Target, flagellar protein FliT from Erwiniaceae: MAIEPHLLMTYQKLLSLSQTMLHLASAGSWDALIETEVDYIGAVERLSQSTQASPISSQALTQLRPVLRNILDNEAQVRVLLQERMNELAGLVTQSNKQKSLNSTYTSMRGNILYPQD

Starting design, a 94-residue minibinder: DRAERRRRIFRRIVRRARRIVRRLRRRGLGDPRIRRRLIEELARVSRENAGEFIDDARDVAETLREAEIFILQILVANGDTDPEILAALARALQ

Modelled complex:
């Protein structure tokens, strides 16, 4: 049961990139995550083109199934972390707007009150 | 081009936010005035650029979702009958 080396390398590259994306998201390294995502999507596009030109045999896919499932798990975790980060930043904007409104009617020094003290 | 500029701005915001959070963690609660100033700086940066960050992060999440659909279709088309995989594909295609 042999899988073509080119196909195997392509899926191993996707797995590696998805693992890197998960690591970067978990570490809060968002700049590097965006750069890695560009590479990941490029690899997915190349795979899509390759699959249209030369369909993957069912024998090869049996060997690739565990790799594909790992990639899916990594992607799902990255998306959760991204959503959590977006929610966190949206909250900071909301807090800033509350502080600005409160400060317009409050006599304390603005420079010493960053956000609602609650 | 415009997307590239937004990604550079987003990366700068994330880098600054990470520095502020790391400073807070490293100092713990040792100096409340430094903590307040760092939180204020993070909030100001976030206010000025929050929309750009959210747009970029949404783009990444949507692109990963498209890649997910592609991978799920490969698995299902080639005989993966795991109910979780089938349900994930059905949800992703809604």
């Amino acid at each position: 049961m042999a899988i073509e080396p080119h196909l195997l390398m392509t899926y191993q590259k996707l797995l590696s990139l998805s693992q890197t994306m998960l690591h970067l998201a978990s570490a809060g390294s968002w700049d590097a995550l965006i750069e890695t995502e560009v590479d990941y999507i490029g690899a997915v596009e190349r795979l899509s083109q390759s699959t249209q030109a030369s369909p993957i045999s069912s024998q090869a896919l049996t060997q690739l199934r565990p790799v594909l499932r790992n990639i899916l798990d990594n992607e799902a975790q990255v998306r959760v972390l991204l959503q959590e980060r977006m929610n966190e930043l949206a909250g900071l904007v909301t807090q800033s707007n509350k502080q600005k409104s409160l400060n317009s009617t409050y006599t304390s020094m603005r420079g010493n009150i960053l956000y609602p003290q609650d | 081009d415009r997307a590239e500029r937004r990604r550079r701005i987003f990366r700068r915001i994330v880098r600054r936010a990470r520095r502020i959070v790391r400073r807070l963690r490293r100092r713990g609660l040792g100096d409340p005035r430094i903590r307040r100033r760092l939180i204020e700086e993070l909030a100001r940066v976030s206010r000025e650029n929050a929309g750009e960050f959210i747009d970029d992060a949404r783009d990444v999440a949507e692109t990963l979702r498209e890649a997910e659909i592609f991978i799920l279709q490969i698995l299902v088309a080639n005989g993966d009958t795991d109910p979780e995989i089938l349900a994930a594909l059905a949800r992703a295609l809604q």

The site is a largely hydrophobic surface formed by FliT's helices, and the binder's second helix lies along it. Binder F53, A57 and V60 cover the end around target L82, M86 and L89. Binder L64 and A67 take the middle, around target M21, Y40 and V44, and binder F70, I71, L72, I74 and L75 continue toward target L47, L61, L68 and L72. Acidic binder residues pair with target R65, R69 and R79. All structures and binding effects here are computed, and however reasonable they look, none has been measured.

R47Q leaves predicted binding about unchanged. In helix 2, binder R47 only grazes target V93, S96 and N97, and the glutamine finds no lasting partner as the pose shifts, so there seems to be little to lose. The parent, meaning the best design so far, remains the starting sequence.

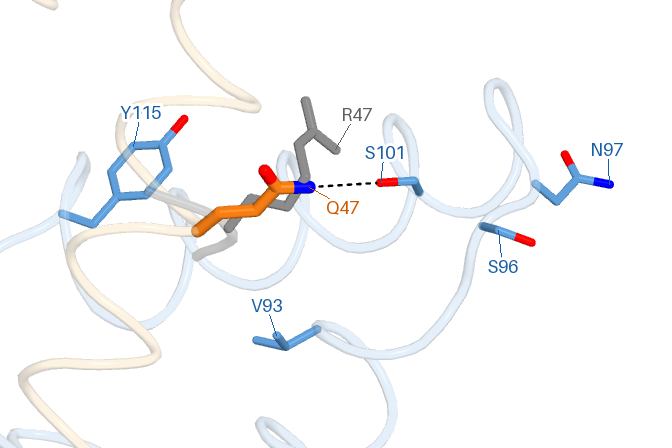
R47Q near target V93, S96 and N97, with the old side chain gray, the new one orange and target residues blue. The close-ups each come from a single predicted structure, whose polar contacts are dashed; some don't hold up in repeat predictions, and the text doesn't count them.

V60S is a poorer predicted binder. The valine, midway along helix 2, rests against target E37 and L82, and with serine the binder has no reliable placement. A small hydroxyl side chain is probably poor cover for the target leucine.

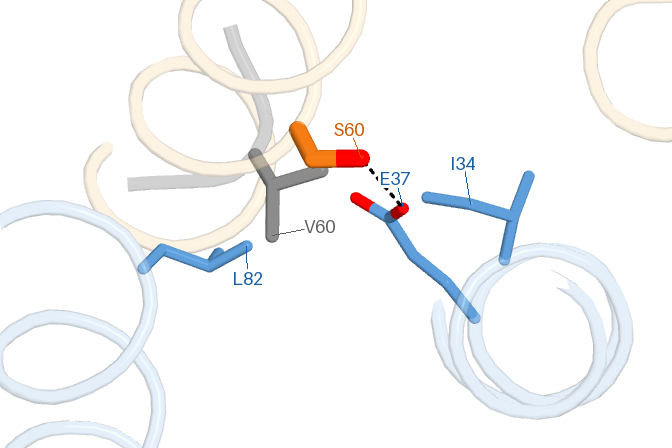
V60S with target I34, E37 and L82.

F70R gives a predicted gain and becomes the parent. The helix 2 phenylalanine touches target V44, L47 and S48, and arginine keeps V44 and S48. The pose shifts, bringing binder R7 into a salt bridge with target E35, binder L64 against target E75 and binder I71 against target V44. This spot may suit a chain that packs with its stem and ends in a charge.

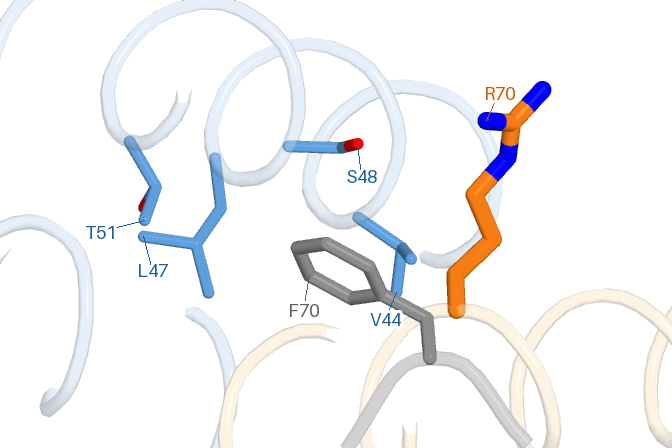
F70R with target V44, L47, S48 and T51.

R18Y with I74R is predicted to weaken binding sharply. In the parent, R18 on helix 1 touches target P116, and I74 on helix 2 fits against target L47, S48 and T51. The mutant yields no dependable complex. Crowding a long, charged chain into the isoleucine's place is a likely cause, though the swaps are not separated.

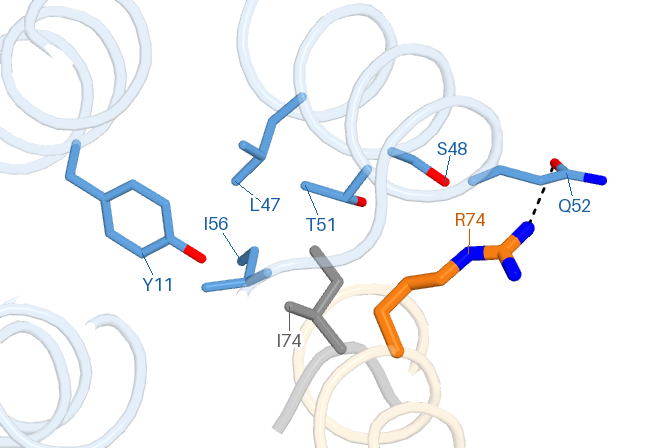
I74R with target Y11, L47, S48 and T51.

Combining R47Y and F53Y brings a large predicted loss. The pose shifts, and binder position 47 trades target S96 for V93. Binder F53 lies against target W30 and L89, whereas tyrosine keeps only L89. Its hydroxyl may sit badly in that nonpolar patch, but either swap could be responsible.

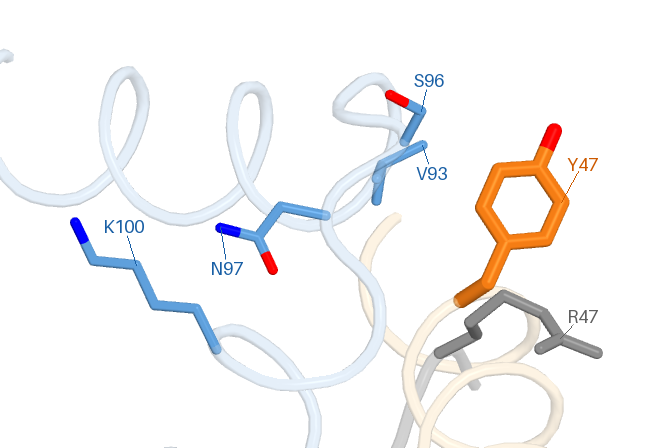
R47Y with target V93, S96, N97 and K100.

I71V is predicted to weaken binding. This helix 2 isoleucine spans target V44, L68 and L72. Valine, one carbon smaller, no longer reaches V44, and binder L64 also loses target E75. Hydrophobic character alone appears insufficient without the reach.

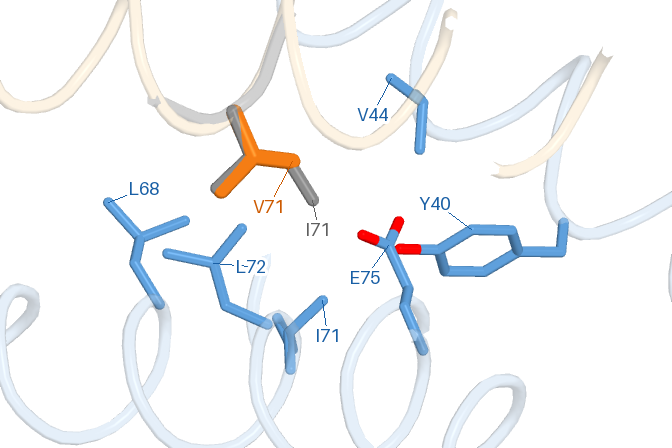
I71V with target V44, L68, L72 and E75.

N49Q makes no appreciable difference to predicted binding and is not kept. The helix 2 asparagine touches target I113, while glutamine holds no stable contact. On helix 1, a salt bridge from binder R6 to target D31 replaces one from binder R7 to target E35. The contact with I113 looks dispensable.

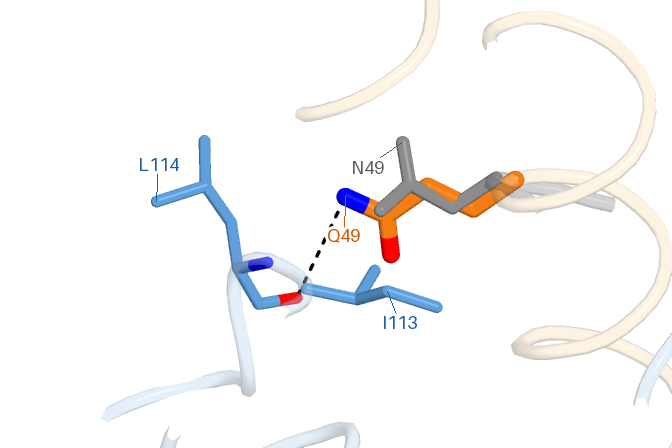
N49Q with target I113 and L114.

A57R is a much poorer predicted binder. The alanine's methyl group, on the contact face of helix 2, meets target M86, and the arginine mutant cannot be placed with confidence. The helices probably approach too closely here to admit a long, charged side chain.

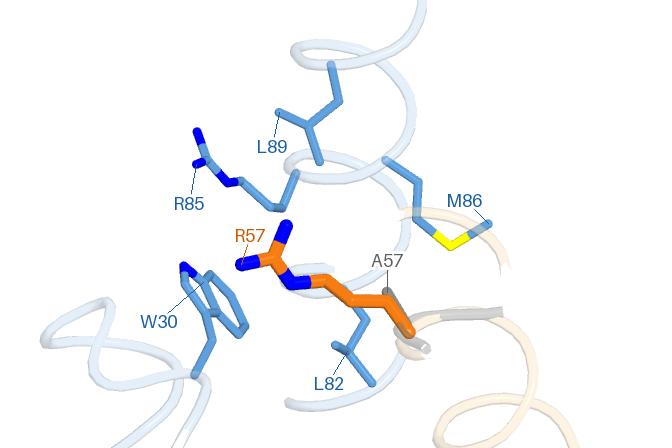
A57R with target L82, R85, M86 and L89.

L64H produces a predicted loss. The binder leucine nests among target M21, E37, Y40, E75, V78 and R79. In a shifted pose, histidine hydrogen-bonds to E37 and still touches E75 but gives up the others, and binder T63 loses its own bond to E37. The new polar contact apparently cannot repay the lost hydrophobic packing.

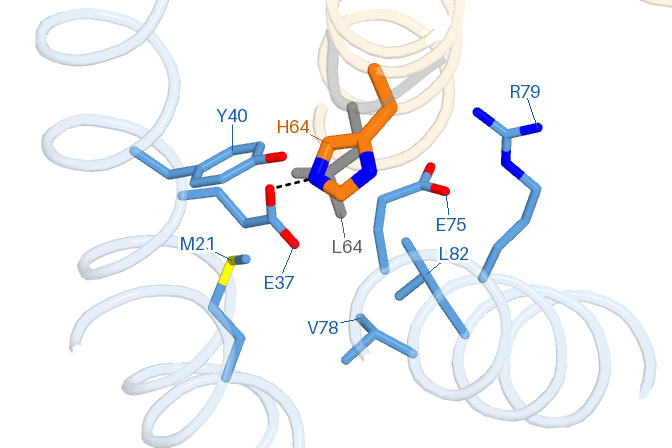
L64H with target M21, E37, Y40, E75, V78 and R79.

With R25S and A67E together, predicted binding weakens greatly. Binder R25, on helix 1, has no persistent target partner, while A67 on helix 2 sits against target V44. No credible pose emerges for the mutant. Suspicion falls mainly on A67E, which would push a carboxylate against a nonpolar surface, although it is not tested alone.

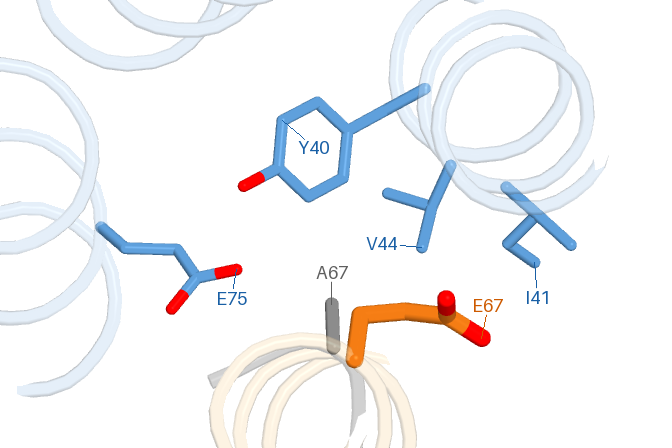
A67E with target Y40, I41, V44 and E75.

L72P causes a large predicted loss. Binder L72 contacts the target's own L72, and the proline mutant has no well-defined binding position. Proline lacks the backbone NH that a helix needs, so it may distort helix 2 as well as remove the contact between leucines.

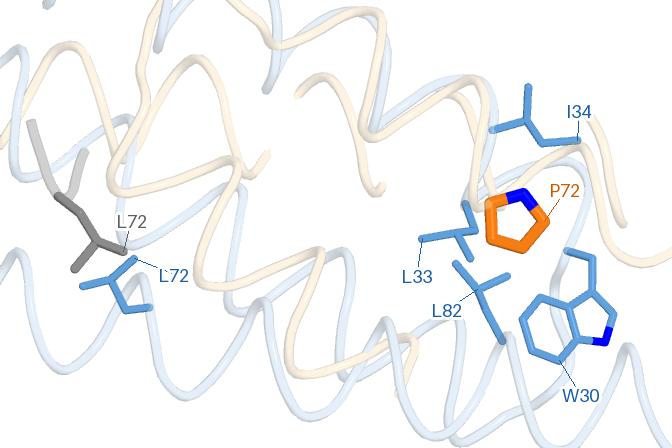
L72P laid onto the parent's pose, with target W30, L33, I34, L72 and L82.

The mutant carrying N49I and I74V is level with the parent in predicted binding. Binder I49 keeps target I113 and adds M109, while binder V74 only skims target S48, T51 and nearby residues, where isoleucine packs firmly. A gain may offset a loss, or both swaps may matter little. Neither is carried forward.

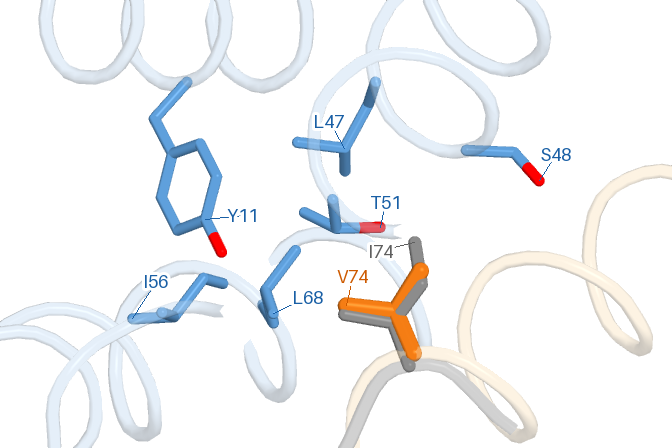
I74V with target L47, S48, T51 and I56.

D56V is predicted to strengthen binding and joins F70R in the parent. The helix 2 aspartate scarcely reaches target I34, whereas valine settles against it, plausibly a better match for a nonpolar side chain. The pose shifts and helix 1 engages further, with binder F10 meeting target W30 and I34, and binder R6 forming a salt bridge with target E37.

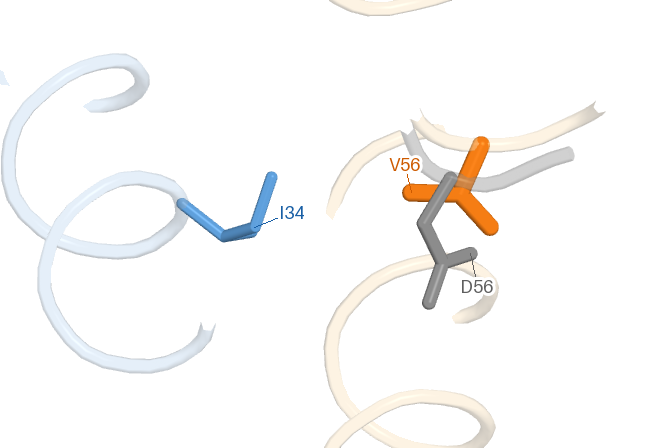
D56V with target I34.

F10M with L75Q gives a large predicted gain, and both swaps enter the parent. On helix 1, methionine covers the same target W30, D31 and I34 as phenylalanine. On helix 2, glutamine retains the leucine's contact with target L68 and adds a hydrogen bond to target Y11. Binder R18 also gains a salt bridge to target D31, though some other contacts drop away. The new bonds or methionine's flexibility could contribute, but neither swap can be credited alone.

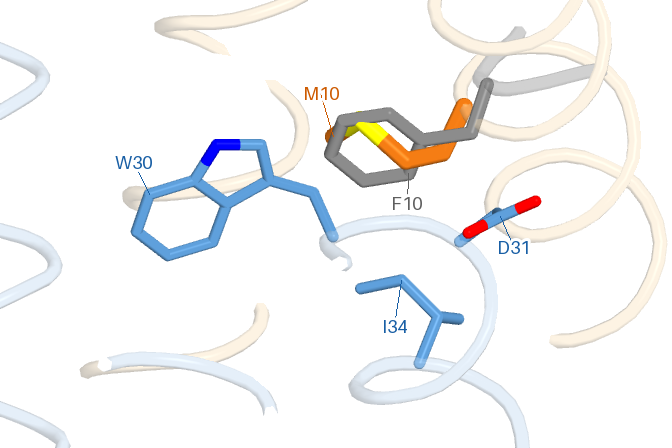
F10M with target W30, D31 and I34.

R47M plus I74T makes a far poorer predicted binder. The pose is different, with binder position 47 moving from target L92 to A90 and V93, and position 74 leaving target L47, S48 and T51 for L61. Since similarly sized valine is tolerated at 74 in another pairing, threonine's polarity is a possible cause, though R47M may share the blame.

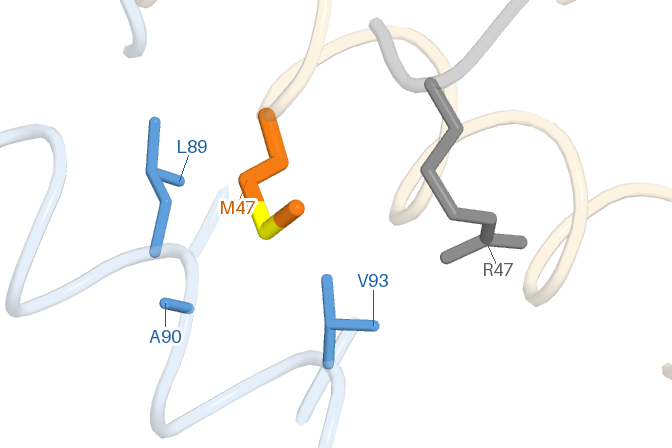
R47M with target L89, A90 and V93, the parent laid onto the mutant's pose.

Q75F with N78S is neutral for predicted binding, so the parent stands. Binder F75 gives up the hydrogen bond to target Y11 but packs among target Y11, I56, L61, L64, R65 and L68, which may compensate. At the end of helix 2, S78 does what asparagine does, bonding to the backbone of target I56 and touching I56 and L61.

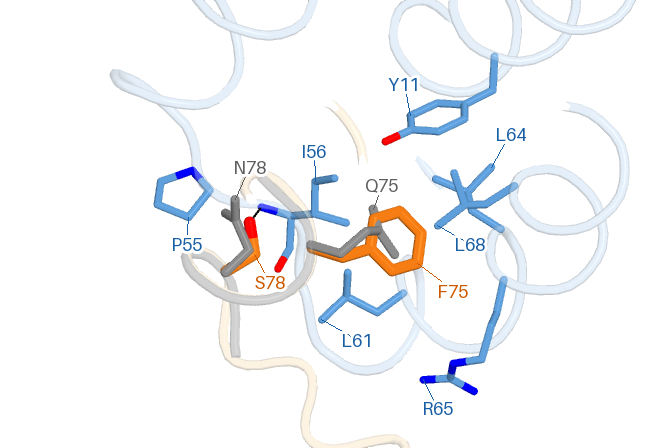
Q75F and N78S with target Y11, I56, L61 and L68.

The best design overall carries F10M, D56V, F70R and L75Q. It is a far better predicted binder than the start, and its interface is modelled with confidence.

Its sequence: DRAERRRRIMRRIVRRARRIVRRLRRRGLGDPRIRRRLIEELARVSRENAGEFIDVARDVAETLREAEIRILQIQVANGDTDPEILAALARALQ

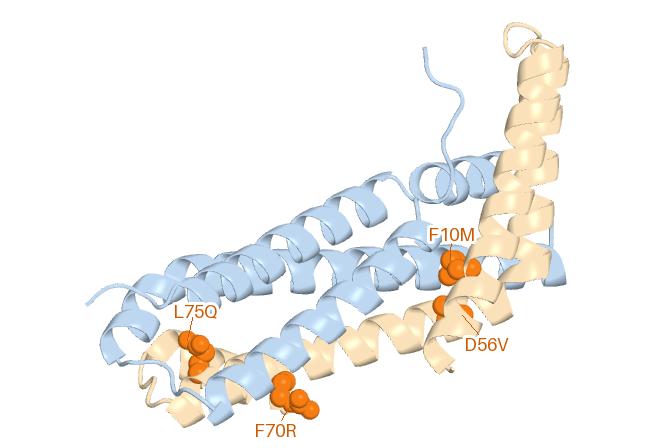
The whole final complex, with the target pale blue, the binder pale orange and the side chains that differ from the start as orange spheres.

Against FliT, the predictions favor an unbroken helix with a closely fitted nonpolar face. Single swaps support a small residue at binder 57 against target M86, valine at 60 against target L82, leucine at 64 among target M21, Y40 and V78, and isoleucine at 71 reaching target V44 and L68. Paired swaps suggest, less firmly, keeping binder F53, A67 and a nonpolar residue at 74. Near target I34, valine is preferred to aspartate at binder 56.

Around that face, the predictions favor polar groups that have partners. In the final model, binder R70 pairs with target E45, binder R11 and R18 with target E35 and D31, and binder E68, D80 and E84 with target R79, R65 and R69, respectively. Binder M10 beside target W30 is favored together with a residue at 75 that reaches target Y11, whether by hydrogen bond or by aromatic packing, while binder 49 and 78 appear more forgiving. The changes to avoid are bulk and charge at the close-set alanines, polar or shortened side chains in the core of the interface, and proline within the binding helix.